An aspartate in a surface loop sits where both chains of an antibody Fv meet its target, a ThiS family protein from Chloroflexota. All structures and binding outcomes described here are computed, not measured.

Target sequence: MKVTVELTGAARAHAGVKTLSLDLPDTATYRDIVRELAKHFPQLVGWLIAPDGESFLSSNMLVINGDLATPVMVLDENPADGEHLILMSVITGG

Starting Fv: VH: EVQLVQSGAEVKKPGSSVKVSCKASGGTLRSRYISWVRQAPGQGLEWMGGISATSGPANYAQKFQGRVTITADESTSTAYMELSSLRSEDTAVYYCARLPLFGRGDDSWGQGTLVTVSS VL: NFMLTQPHSVSESPGKTVTISCTRSSGGFLFGSVYWYQQRPGSAPTTVIYRADLRPSGVPDRFSGSIDSSSNSASLTISGLKTEDEADYYCQSLDVSLDIAVFGGGTKLTVL

Here is the predicted structure of the unmutated complex.
């Protein structure tokens, strides 16, 4: 399956790119997407991605096909082909 | 698509605990997040917490933190909610549900389990 | 933490239109993060609106949803009211910071 991950705000600034296209096995989970992001952008590990590289930190906004998601509820779900994910960092103090 | 079948009604004394089961029929809990929602008589819906049967851990509404334990057994496709230190205010129908989350419009609700806490 | 506030009850005649509000106390309904449920007496809830304005399969198009960002409120609108629409209606949103779902207090719709 093919998914697109868009990075915005501080996540985009730290990663240095706007989007990442991933080609994943049809059995993949959103957790597999987190693992791929950790590989492509190790600079996100420890602040947007949990230190183990296996989850998003809960202060981030995750949007799946235009709908707001909570990472805890979504990580073990299976994405569909062609899904568009947006990872947004929460701006504190702002 | 997935049918959720809950354990039967229970009558409990204050201070005890109750464990309600929720079994997926015609499908699996694999890669599925299951929520627990309760409704006291004549009252509104209250989200208690939920779990992914594949990996856990459960997460909880703050009101229930420390009193509720949500678990799952992937091999039997069954989720559980245990509520301890029961009070009369815990008398409610307890639902397990797969809510229409994250850009998905389908939902599944169990039939509900009435838990009566009588002194 | 936020609360969702709904009117306790609304009533209207068959064939008319009713709107049920859901006001969020803090934060916004970002990306259409509001869901609406119908519950008839003695039954489990069912979804009538997801992602602010989308209908699941089988929900009639007389059910619609909207968001007003200026008042930080969402609305469920039911046109062409039928007596079968008499039910309790709940809004629900997400608290992203705590990874939890939050329900409104519910609205009893009476169809006279």
């Amino acid at each position: 399956m093919k998914v697109t991950v868009e990075l915005t705000g501080a996540a985009r600034a730290h990663a240095g790119v706007k989007t990442l296209s991933l080609d994943l096995p049809d059995t993949a989970t959103y957790r597999d997407i987190v693992r791929e992001l950790a590989k492509h952008f190790p600079q996100l590990v420890g602040w947007l991605i949990a230190p183990d590289g296996e989850s998003f930190l809960s202060s981030n906004m995750l949007v799946i096909n235009g709908d707001l998601a909570t990472p805890v509820m979504v990580l073990d779900e299976n994405p569909a082909d062609g899904e568009h994910l947006i990872l947004m960092s929460v701006i504190t103090g702002g | 698509e997935v049918q959720l079948v809950q354990s039967g009604a229970e009558v409990k004394k204050p201070g005890s605990s109750v464990k309600v089961s929720c079994k997926a029929s015609g499908g699996t809990l694999r890669s599925r997040y299951i929520s627990w929602v309760r409704q006291a008589p004549g009252q509104g819906l209250e989200w208690m917490g939920g779990i992914s049967a594949t990996s856990g851990p459960a997460n909880y509404a703050q009101k229930f933190q420390g009193r509720v334990t949500i678990t799952a057994d992937e091999s039997t496709s069954t989720a559980y909610m245990e509520l301890s230190s029961l009070r009369s205010e815990d008398t409610a129908v307890y639902y397990c549900a797969r809510l229409p989350l994250f850009g998905r419009g389908d939902d599944s609700w169990g039939q509900g389990t009435l838990v009566t806490v009588s002194s | 933490n936020f609360m969702l506030t709904q009117p306790h009850s609304v009533s209207e005649s068959p064939g008319k239109t009713v709107t049920i509000s859901c006001t969020r106390s803090s934060g916004g309904f970002l990306f259409g993060s509001v869901y609406w449920y119908q519950q008839r007496p003695g039954s489990a809830p069912t979804t009538v609106i997801y992602r602010a304005d989308l209908r699941p399969s089988g929900v009639p198009d007389r059910f619609s949803g909207s968001i007003d960002s200026s008042s930080n409120s969402a609305s469920l609108t039911i046109s062409g009211l039928k007596t079968e629409d008499e039910a309790d209606y709940y809004c629900q949103s997400l608290d992203v910071s705590l990874d939890i779902a939050v329900f409104g207090g519910g609205t009893k719709l009476t169809v006279l």

Numbering runs sequentially along each chain, and residues without a heavy-chain or light-chain label belong to the target. That aspartate, Asp67, forms hydrogen bonds with the CDR-H3 backbone and light-chain Tyr35. Nearby, Leu68, Val72 and Met73 offer nonpolar surface, while Asp76 and Glu77 meet polar groups of the heavy chain. Each variant is compared with its parent, the best design so far.

What does light-chain p.Ile100Ala do in CDR-L3?

Result: Predicted affinity rises, and this variant becomes the parent. Isoleucine and alanine both only graze Met73, so the contacts do not explain the gain.

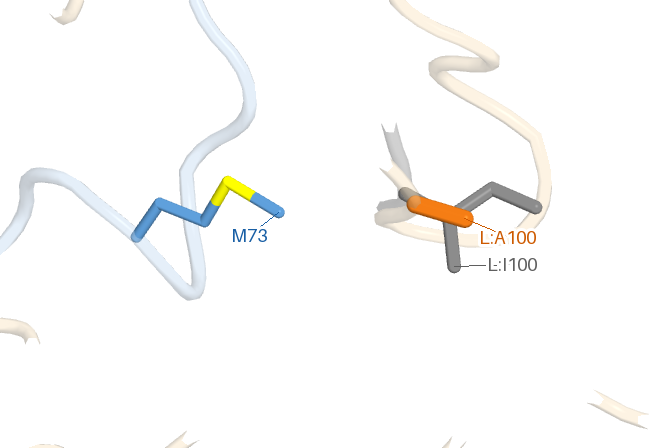
Light-chain p.Ile100Ala beside Met73, with the old side chain gray, the new one orange and the target blue. In every panel, a dashed line is a polar contact in that particular model; only those that persist from model to model count as bonds in the text.

How does light-chain p.Gly32Asp fare in CDR-L1?

Result: Computed binding goes down. The glycine lightly touches Asp67, and the variant has no reliable pose. Repulsion between the two aspartates is a plausible cause.

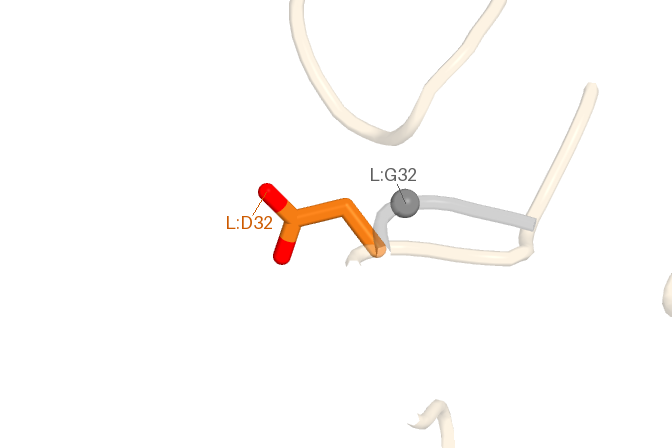
Light-chain p.Gly32Asp, with no target residue close enough to draw.

What follows from pairing light-chain p.Leu94Lys and p.Ala100Val in CDR-L3?

Result: Predicted binding is much weaker. In the parent, the leucine rests on Thr70 and the alanine brushes Met73; the variant cannot be placed confidently. Burying a charge may be costly, but neither substitution is tested alone.

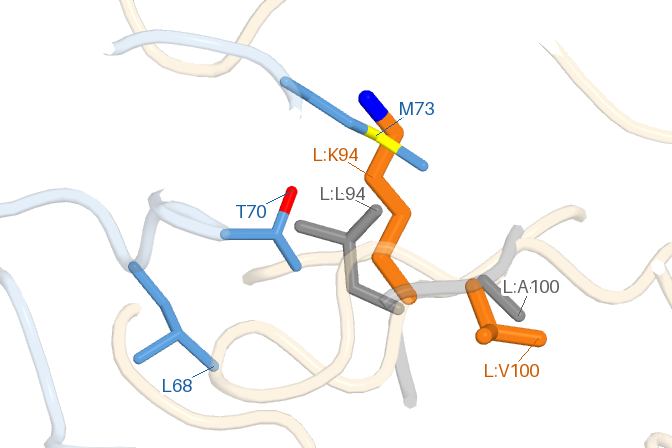
Light-chain p.Leu94Lys and p.Ala100Val laid onto the parent's pose, near Leu68, Thr70 and Met73.

What about heavy-chain p.Tyr33Gln with light-chain p.Tyr35Lys?

Result: The pair is computed to be unfavorable. In CDR-H1, heavy-chain Tyr33 lies against Met73 and hydrogen-bonds to Glu77 through its backbone; in CDR-L1, light-chain Tyr35 bonds to Asp67. The variant sits differently, its glutamine just reaching Asp67 and its lysine making no lasting contact. Either loss could matter.

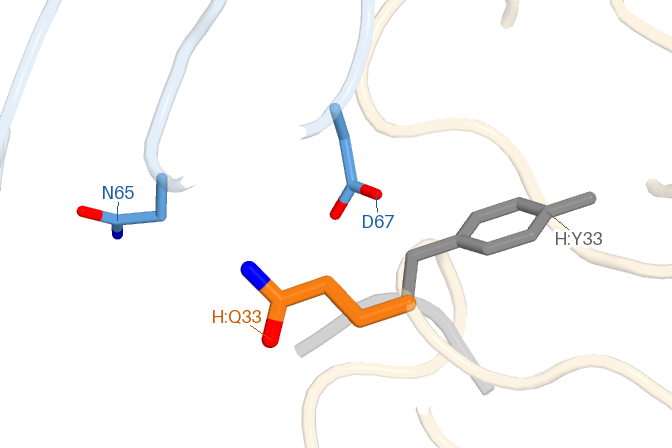
Heavy-chain p.Tyr33Gln near Asn65 and Asp67, with the parent laid onto the new pose.

How does CDR-L3 respond to light-chain p.Asp99Tyr?

Result: Predicted affinity falls sharply. The aspartate fits against Val72, whereas tyrosine yields no dependable pose. This spot may need the aspartate's compact shape or its charge.

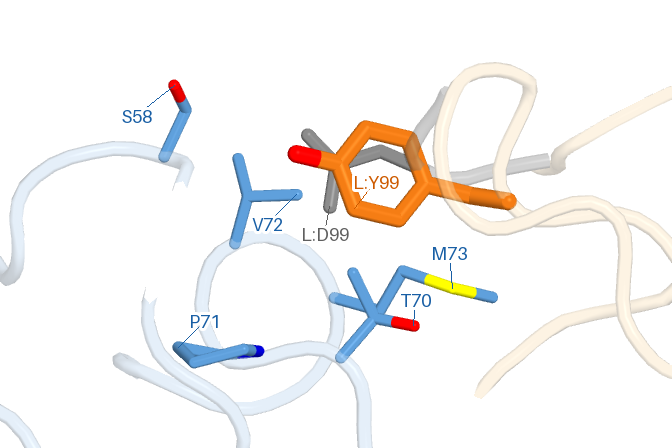
Light-chain p.Asp99Tyr near Thr70, Pro71, Val72 and Met73.

What happens with heavy-chain p.Tyr33Lys?

Result: The variant is far less likely to bind, by the model. A flexible, charged side chain replaces the ring on Met73, and no convincing complex forms. Aromatic rings pair well with methionine, which may explain the cost.

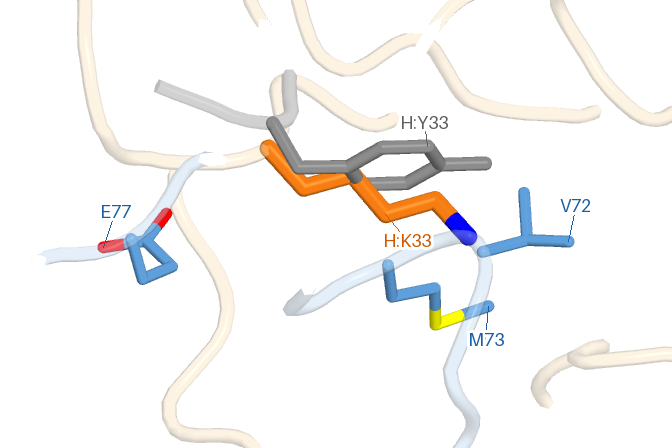
Heavy-chain p.Tyr33Lys laid onto the parent's pose, near Val72, Met73 and Glu77.

What is the effect of light-chain p.Asp99Val?

Result: Computed binding goes down steeply. Valine might seem a natural partner for Val72, the aspartate's neighbor, yet the pose becomes uncertain. Since both valine and tyrosine fare poorly, charge or loop shape probably matters more than size alone.

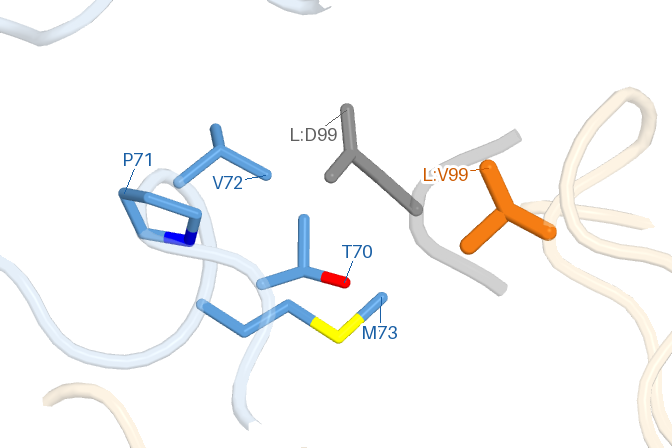
Light-chain p.Asp99Val near Thr70, Pro71, Val72 and Met73.

How does light-chain p.Val96Trp fare in CDR-L3?

Result: It is computed to be strongly unfavorable. Valine nestles against Leu68, while the tryptophan variant finds no settled position. The large indole probably overfills the space.

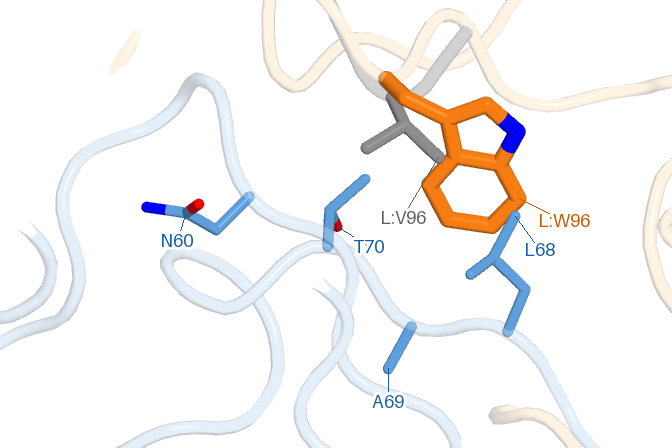
Light-chain p.Val96Trp near Asn60, Leu68, Ala69 and Thr70.

What does heavy-chain p.Tyr33Asn do?

Result: Predicted binding is far weaker. The ring on Met73 is gone, and no trustworthy pose remains. Asparagine keeps the backbone atoms that bond to Glu77, so the missing side-chain packing is the likelier cause.

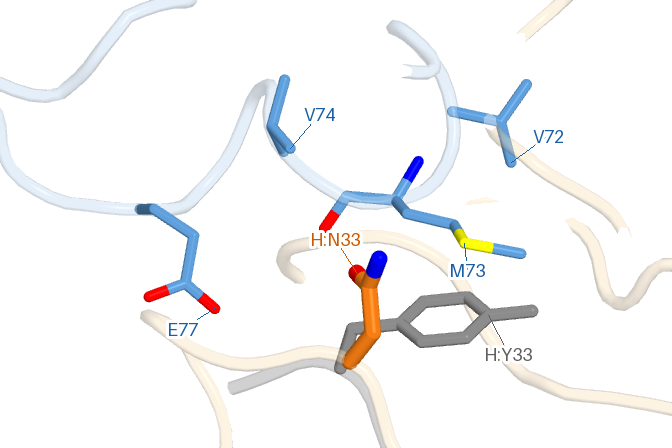
Heavy-chain p.Tyr33Asn laid onto the parent's pose, near Val72, Met73, Val74 and Glu77.

How does CDR-H3 respond to heavy-chain p.Phe102Pro?

Result: Predicted affinity rises sharply, and the substitution is carried forward. Phenylalanine contacts Tyr30, Ile64, Val74 and Glu77. Proline keeps Ile64 and Val74 and trades the others for Asp67 and Ala69, although light-chain Ser33 loses its packing against Leu68. The small, rigid ring may hold CDR-H3 in a shape that suits the Asp67 loop.

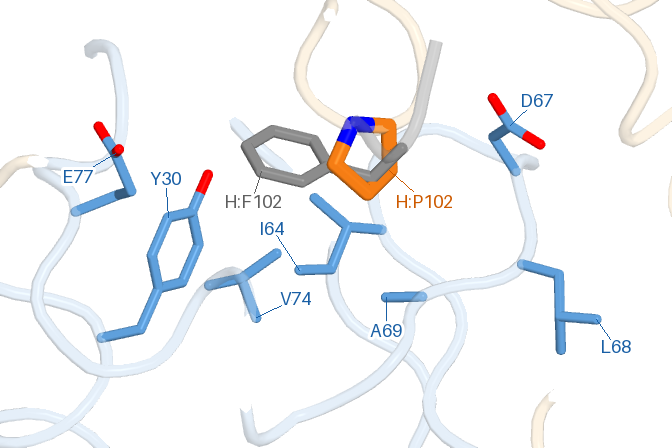
Heavy-chain p.Phe102Pro among Tyr30, Ile64, Asp67, Ala69, Val74 and Glu77.

What happens with light-chain p.Gly32Leu?

Result: Computed binding is about the same, so the parent stays. Like glycine, leucine only skims Asp67. Neighboring light-chain Phe31 gives up its contact with Leu68 at no evident net cost.

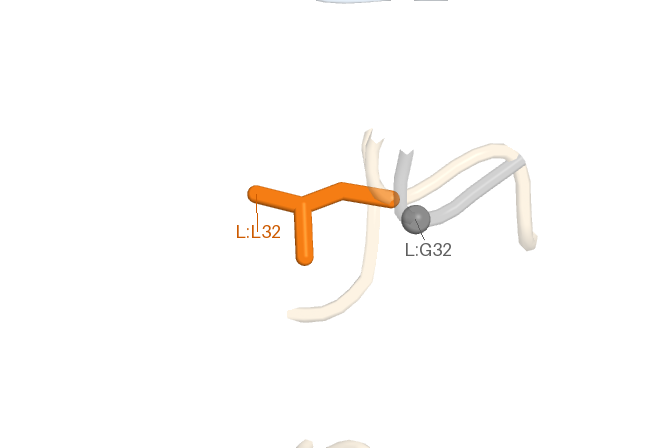
Light-chain p.Gly32Leu, with no target residue within drawing range.

And light-chain p.Gly32Asn?

Result: Predicted affinity hardly moves, and glycine is kept. The faint contact with Asp67 persists. Asparagine resembles aspartate without the charge, which supports repulsion as the earlier problem, though the parent has changed since then.

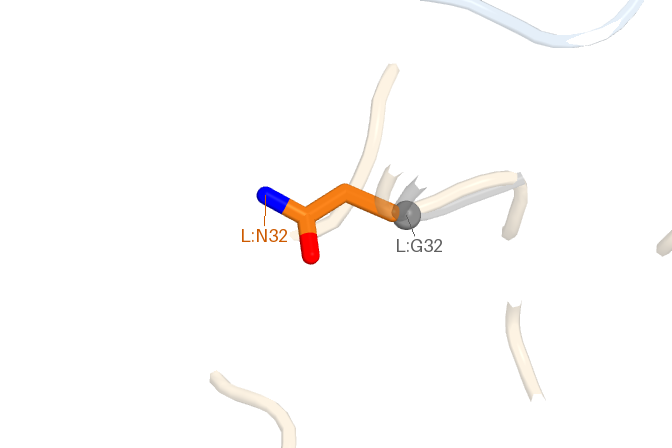
Light-chain p.Gly32Asn, with no target residue near enough to show.

What follows from heavy-chain p.Arg32Gly with p.Tyr33Asn in CDR-H1?

Result: By the model, this variant is much less likely to bind. The arginine skirts Asp76, Glu77 and Asn78 while the tyrosine covers Met73; without them, the pose is unreliable. The asparagine alone is very damaging in an earlier parent, so it may suffice here.

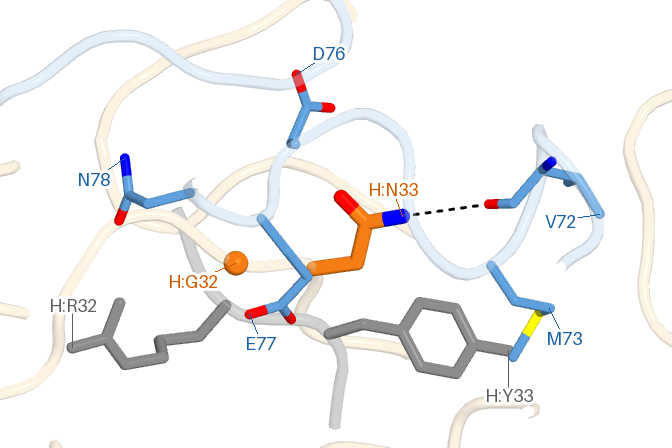
Heavy-chain p.Arg32Gly and p.Tyr33Asn near Met73, Asp76, Glu77 and Asn78.

What is the effect of light-chain p.Leu94Val?

Result: Predicted binding is essentially unchanged, and the parent stands. Leucine's glancing contacts with Leu68, Thr70 and Met73 give way to closer packing on Thr70 alone, apparently an even trade.

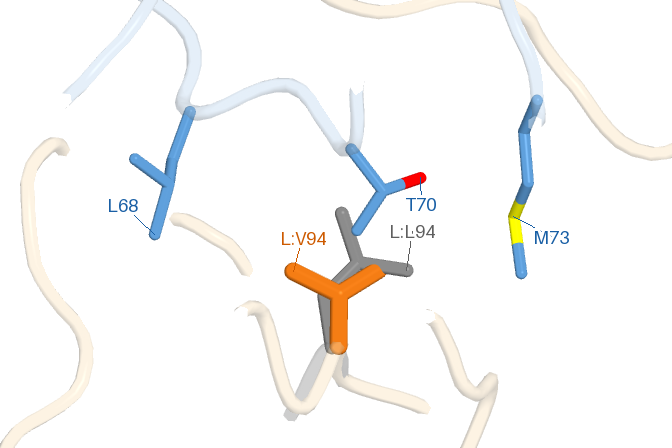
Light-chain p.Leu94Val near Leu68, Thr70 and Met73.

How does heavy-chain p.Arg104Ser fare in CDR-H3?

Result: Predicted affinity falls. Arginine hydrogen-bonds to Tyr30 and the Asn78 backbone and forms a salt bridge with Glu83. Serine, short and neutral, holds none of these. New packing of light-chain Ser33 on Leu68 and light-chain Leu94 on Thr70 seems not to compensate.

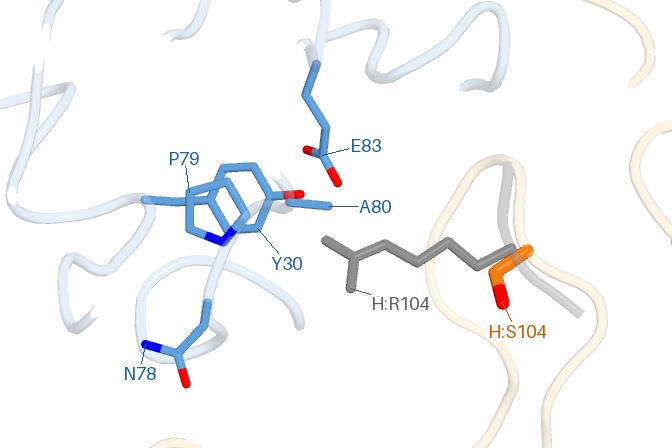
Heavy-chain p.Arg104Ser near Tyr30, Asn78 and Glu83.

What about heavy-chain p.Tyr33Glu with light-chain p.Gly32His?

Result: The combination is computed to be highly unfavorable. The tyrosine on Met73 and the glycine beside Asp67 are both replaced, and no clear pose emerges. Exchanging the ring for an acid near Glu77 could be responsible, but histidine's share is unknown.

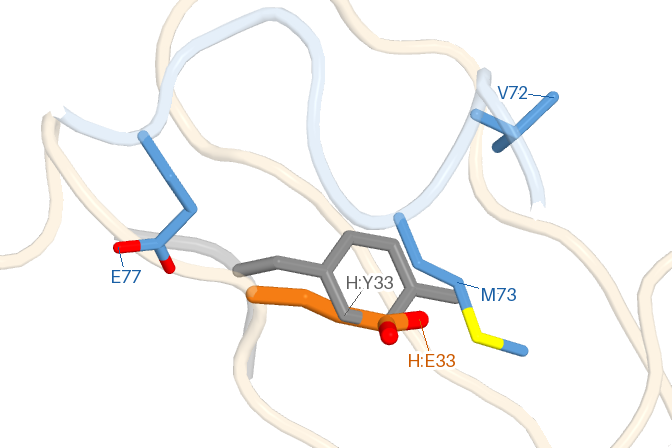
Heavy-chain p.Tyr33Glu laid onto the parent's pose, near Val72, Met73 and Glu77.

How does CDR-H1 respond to heavy-chain p.Ser31Asn with p.Arg32Lys?

Result: Computed binding goes up, and both substitutions join the parent. Serine's hydrogen bond to the Asp76 backbone gives way to asparagine resting against Thr29 and Asp76. Lysine keeps the positive charge but brushes only Glu77, where arginine also reaches Asp76 and Asn78. The added packing may help, though the two effects cannot be separated.

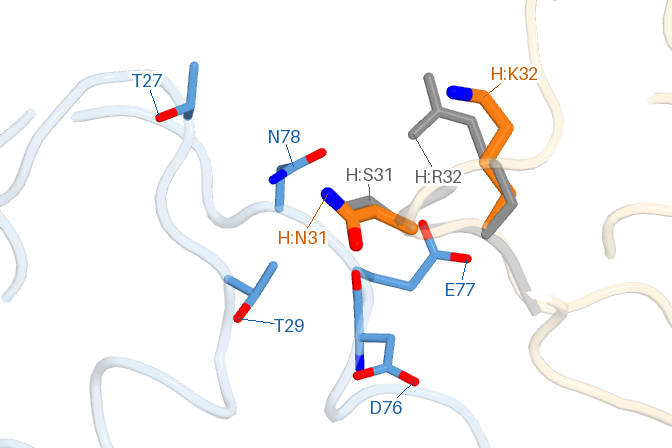
Heavy-chain p.Ser31Asn and p.Arg32Lys near Thr29, Asp76, Glu77 and Asn78.

What happens with heavy-chain p.Asp106Glu in CDR-H3 and light-chain p.Ala101Tyr in CDR-L3?

Result: Predicted affinity stays about level, and neither is kept. Neither acid engages the target steadily. Tyrosine leans on Met73, which alanine scarcely reaches, and light-chain Leu94 gains packing against Ala69 and Thr70. More contact need not mean stronger predicted binding.

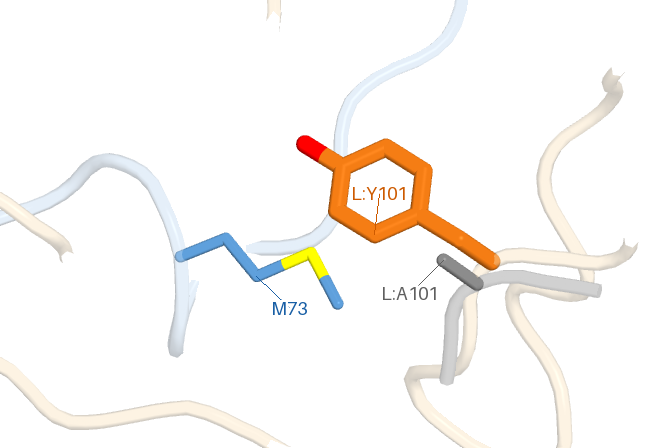
Light-chain p.Ala101Tyr beside Met73.

The best design overall carries light-chain p.Ile100Ala and heavy-chain p.Ser31Asn, p.Arg32Lys and p.Phe102Pro. Its predicted binding is much stronger than that of the starting Fv, and its interface is modelled with confidence.

Final Fv: VH: EVQLVQSGAEVKKPGSSVKVSCKASGGTLRNKYISWVRQAPGQGLEWMGGISATSGPANYAQKFQGRVTITADESTSTAYMELSSLRSEDTAVYYCARLPLPGRGDDSWGQGTLVTVSS VL: NFMLTQPHSVSESPGKTVTISCTRSSGGFLFGSVYWYQQRPGSAPTTVIYRADLRPSGVPDRFSGSIDSSSNSASLTISGLKTEDEADYYCQSLDVSLDAAVFGGGTKLTVL

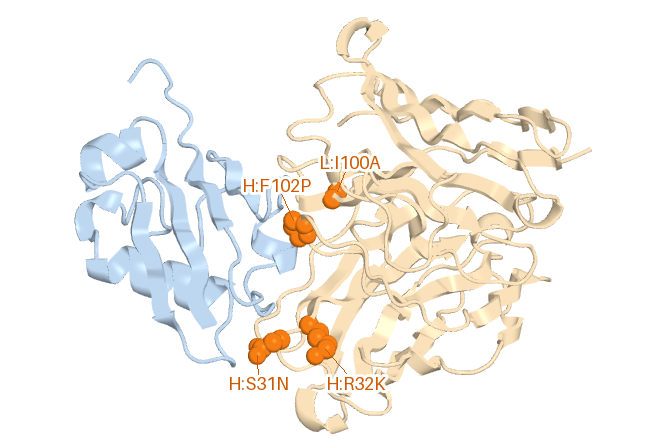
The whole final complex, with the target pale blue, the binder pale orange and side chains that differ from the start as orange spheres.

For this target, the predictions favor closely fitted packing bordered by specific polar contacts. They prefer the aromatic ring of heavy-chain Tyr33 over Val72 and Met73, compact heavy-chain Pro102 against Ile64, Asp67, Ala69 and Val74, and long, positive heavy-chain Arg104 reaching Tyr30, Asn78 and Glu83. Heavy-chain Asn31 and Lys32 are favored as a pair. In CDR-L3, they favor modestly sized light-chain Val96 on Leu68, light-chain Asp99 beside Val72 and small light-chain Ala100.

The modelled interface also gives the target's acids partners: light-chain Tyr35 and the CDR-H3 backbone for Asp67, heavy-chain Ser52 and Ser55 for Asp76, and heavy-chain Arg98 for Glu77. No variant isolates those side chains. Light-chain position 32 tolerates leucine or asparagine, and light-chain position 94 accepts valine, without predicted gain.

The predictions argue against charged or small polar replacements for heavy-chain Tyr33, a short residue at heavy-chain position 104, an acid at light-chain position 32, a bulky ring at light-chain position 96, and nonpolar or aromatic replacements for light-chain Asp99.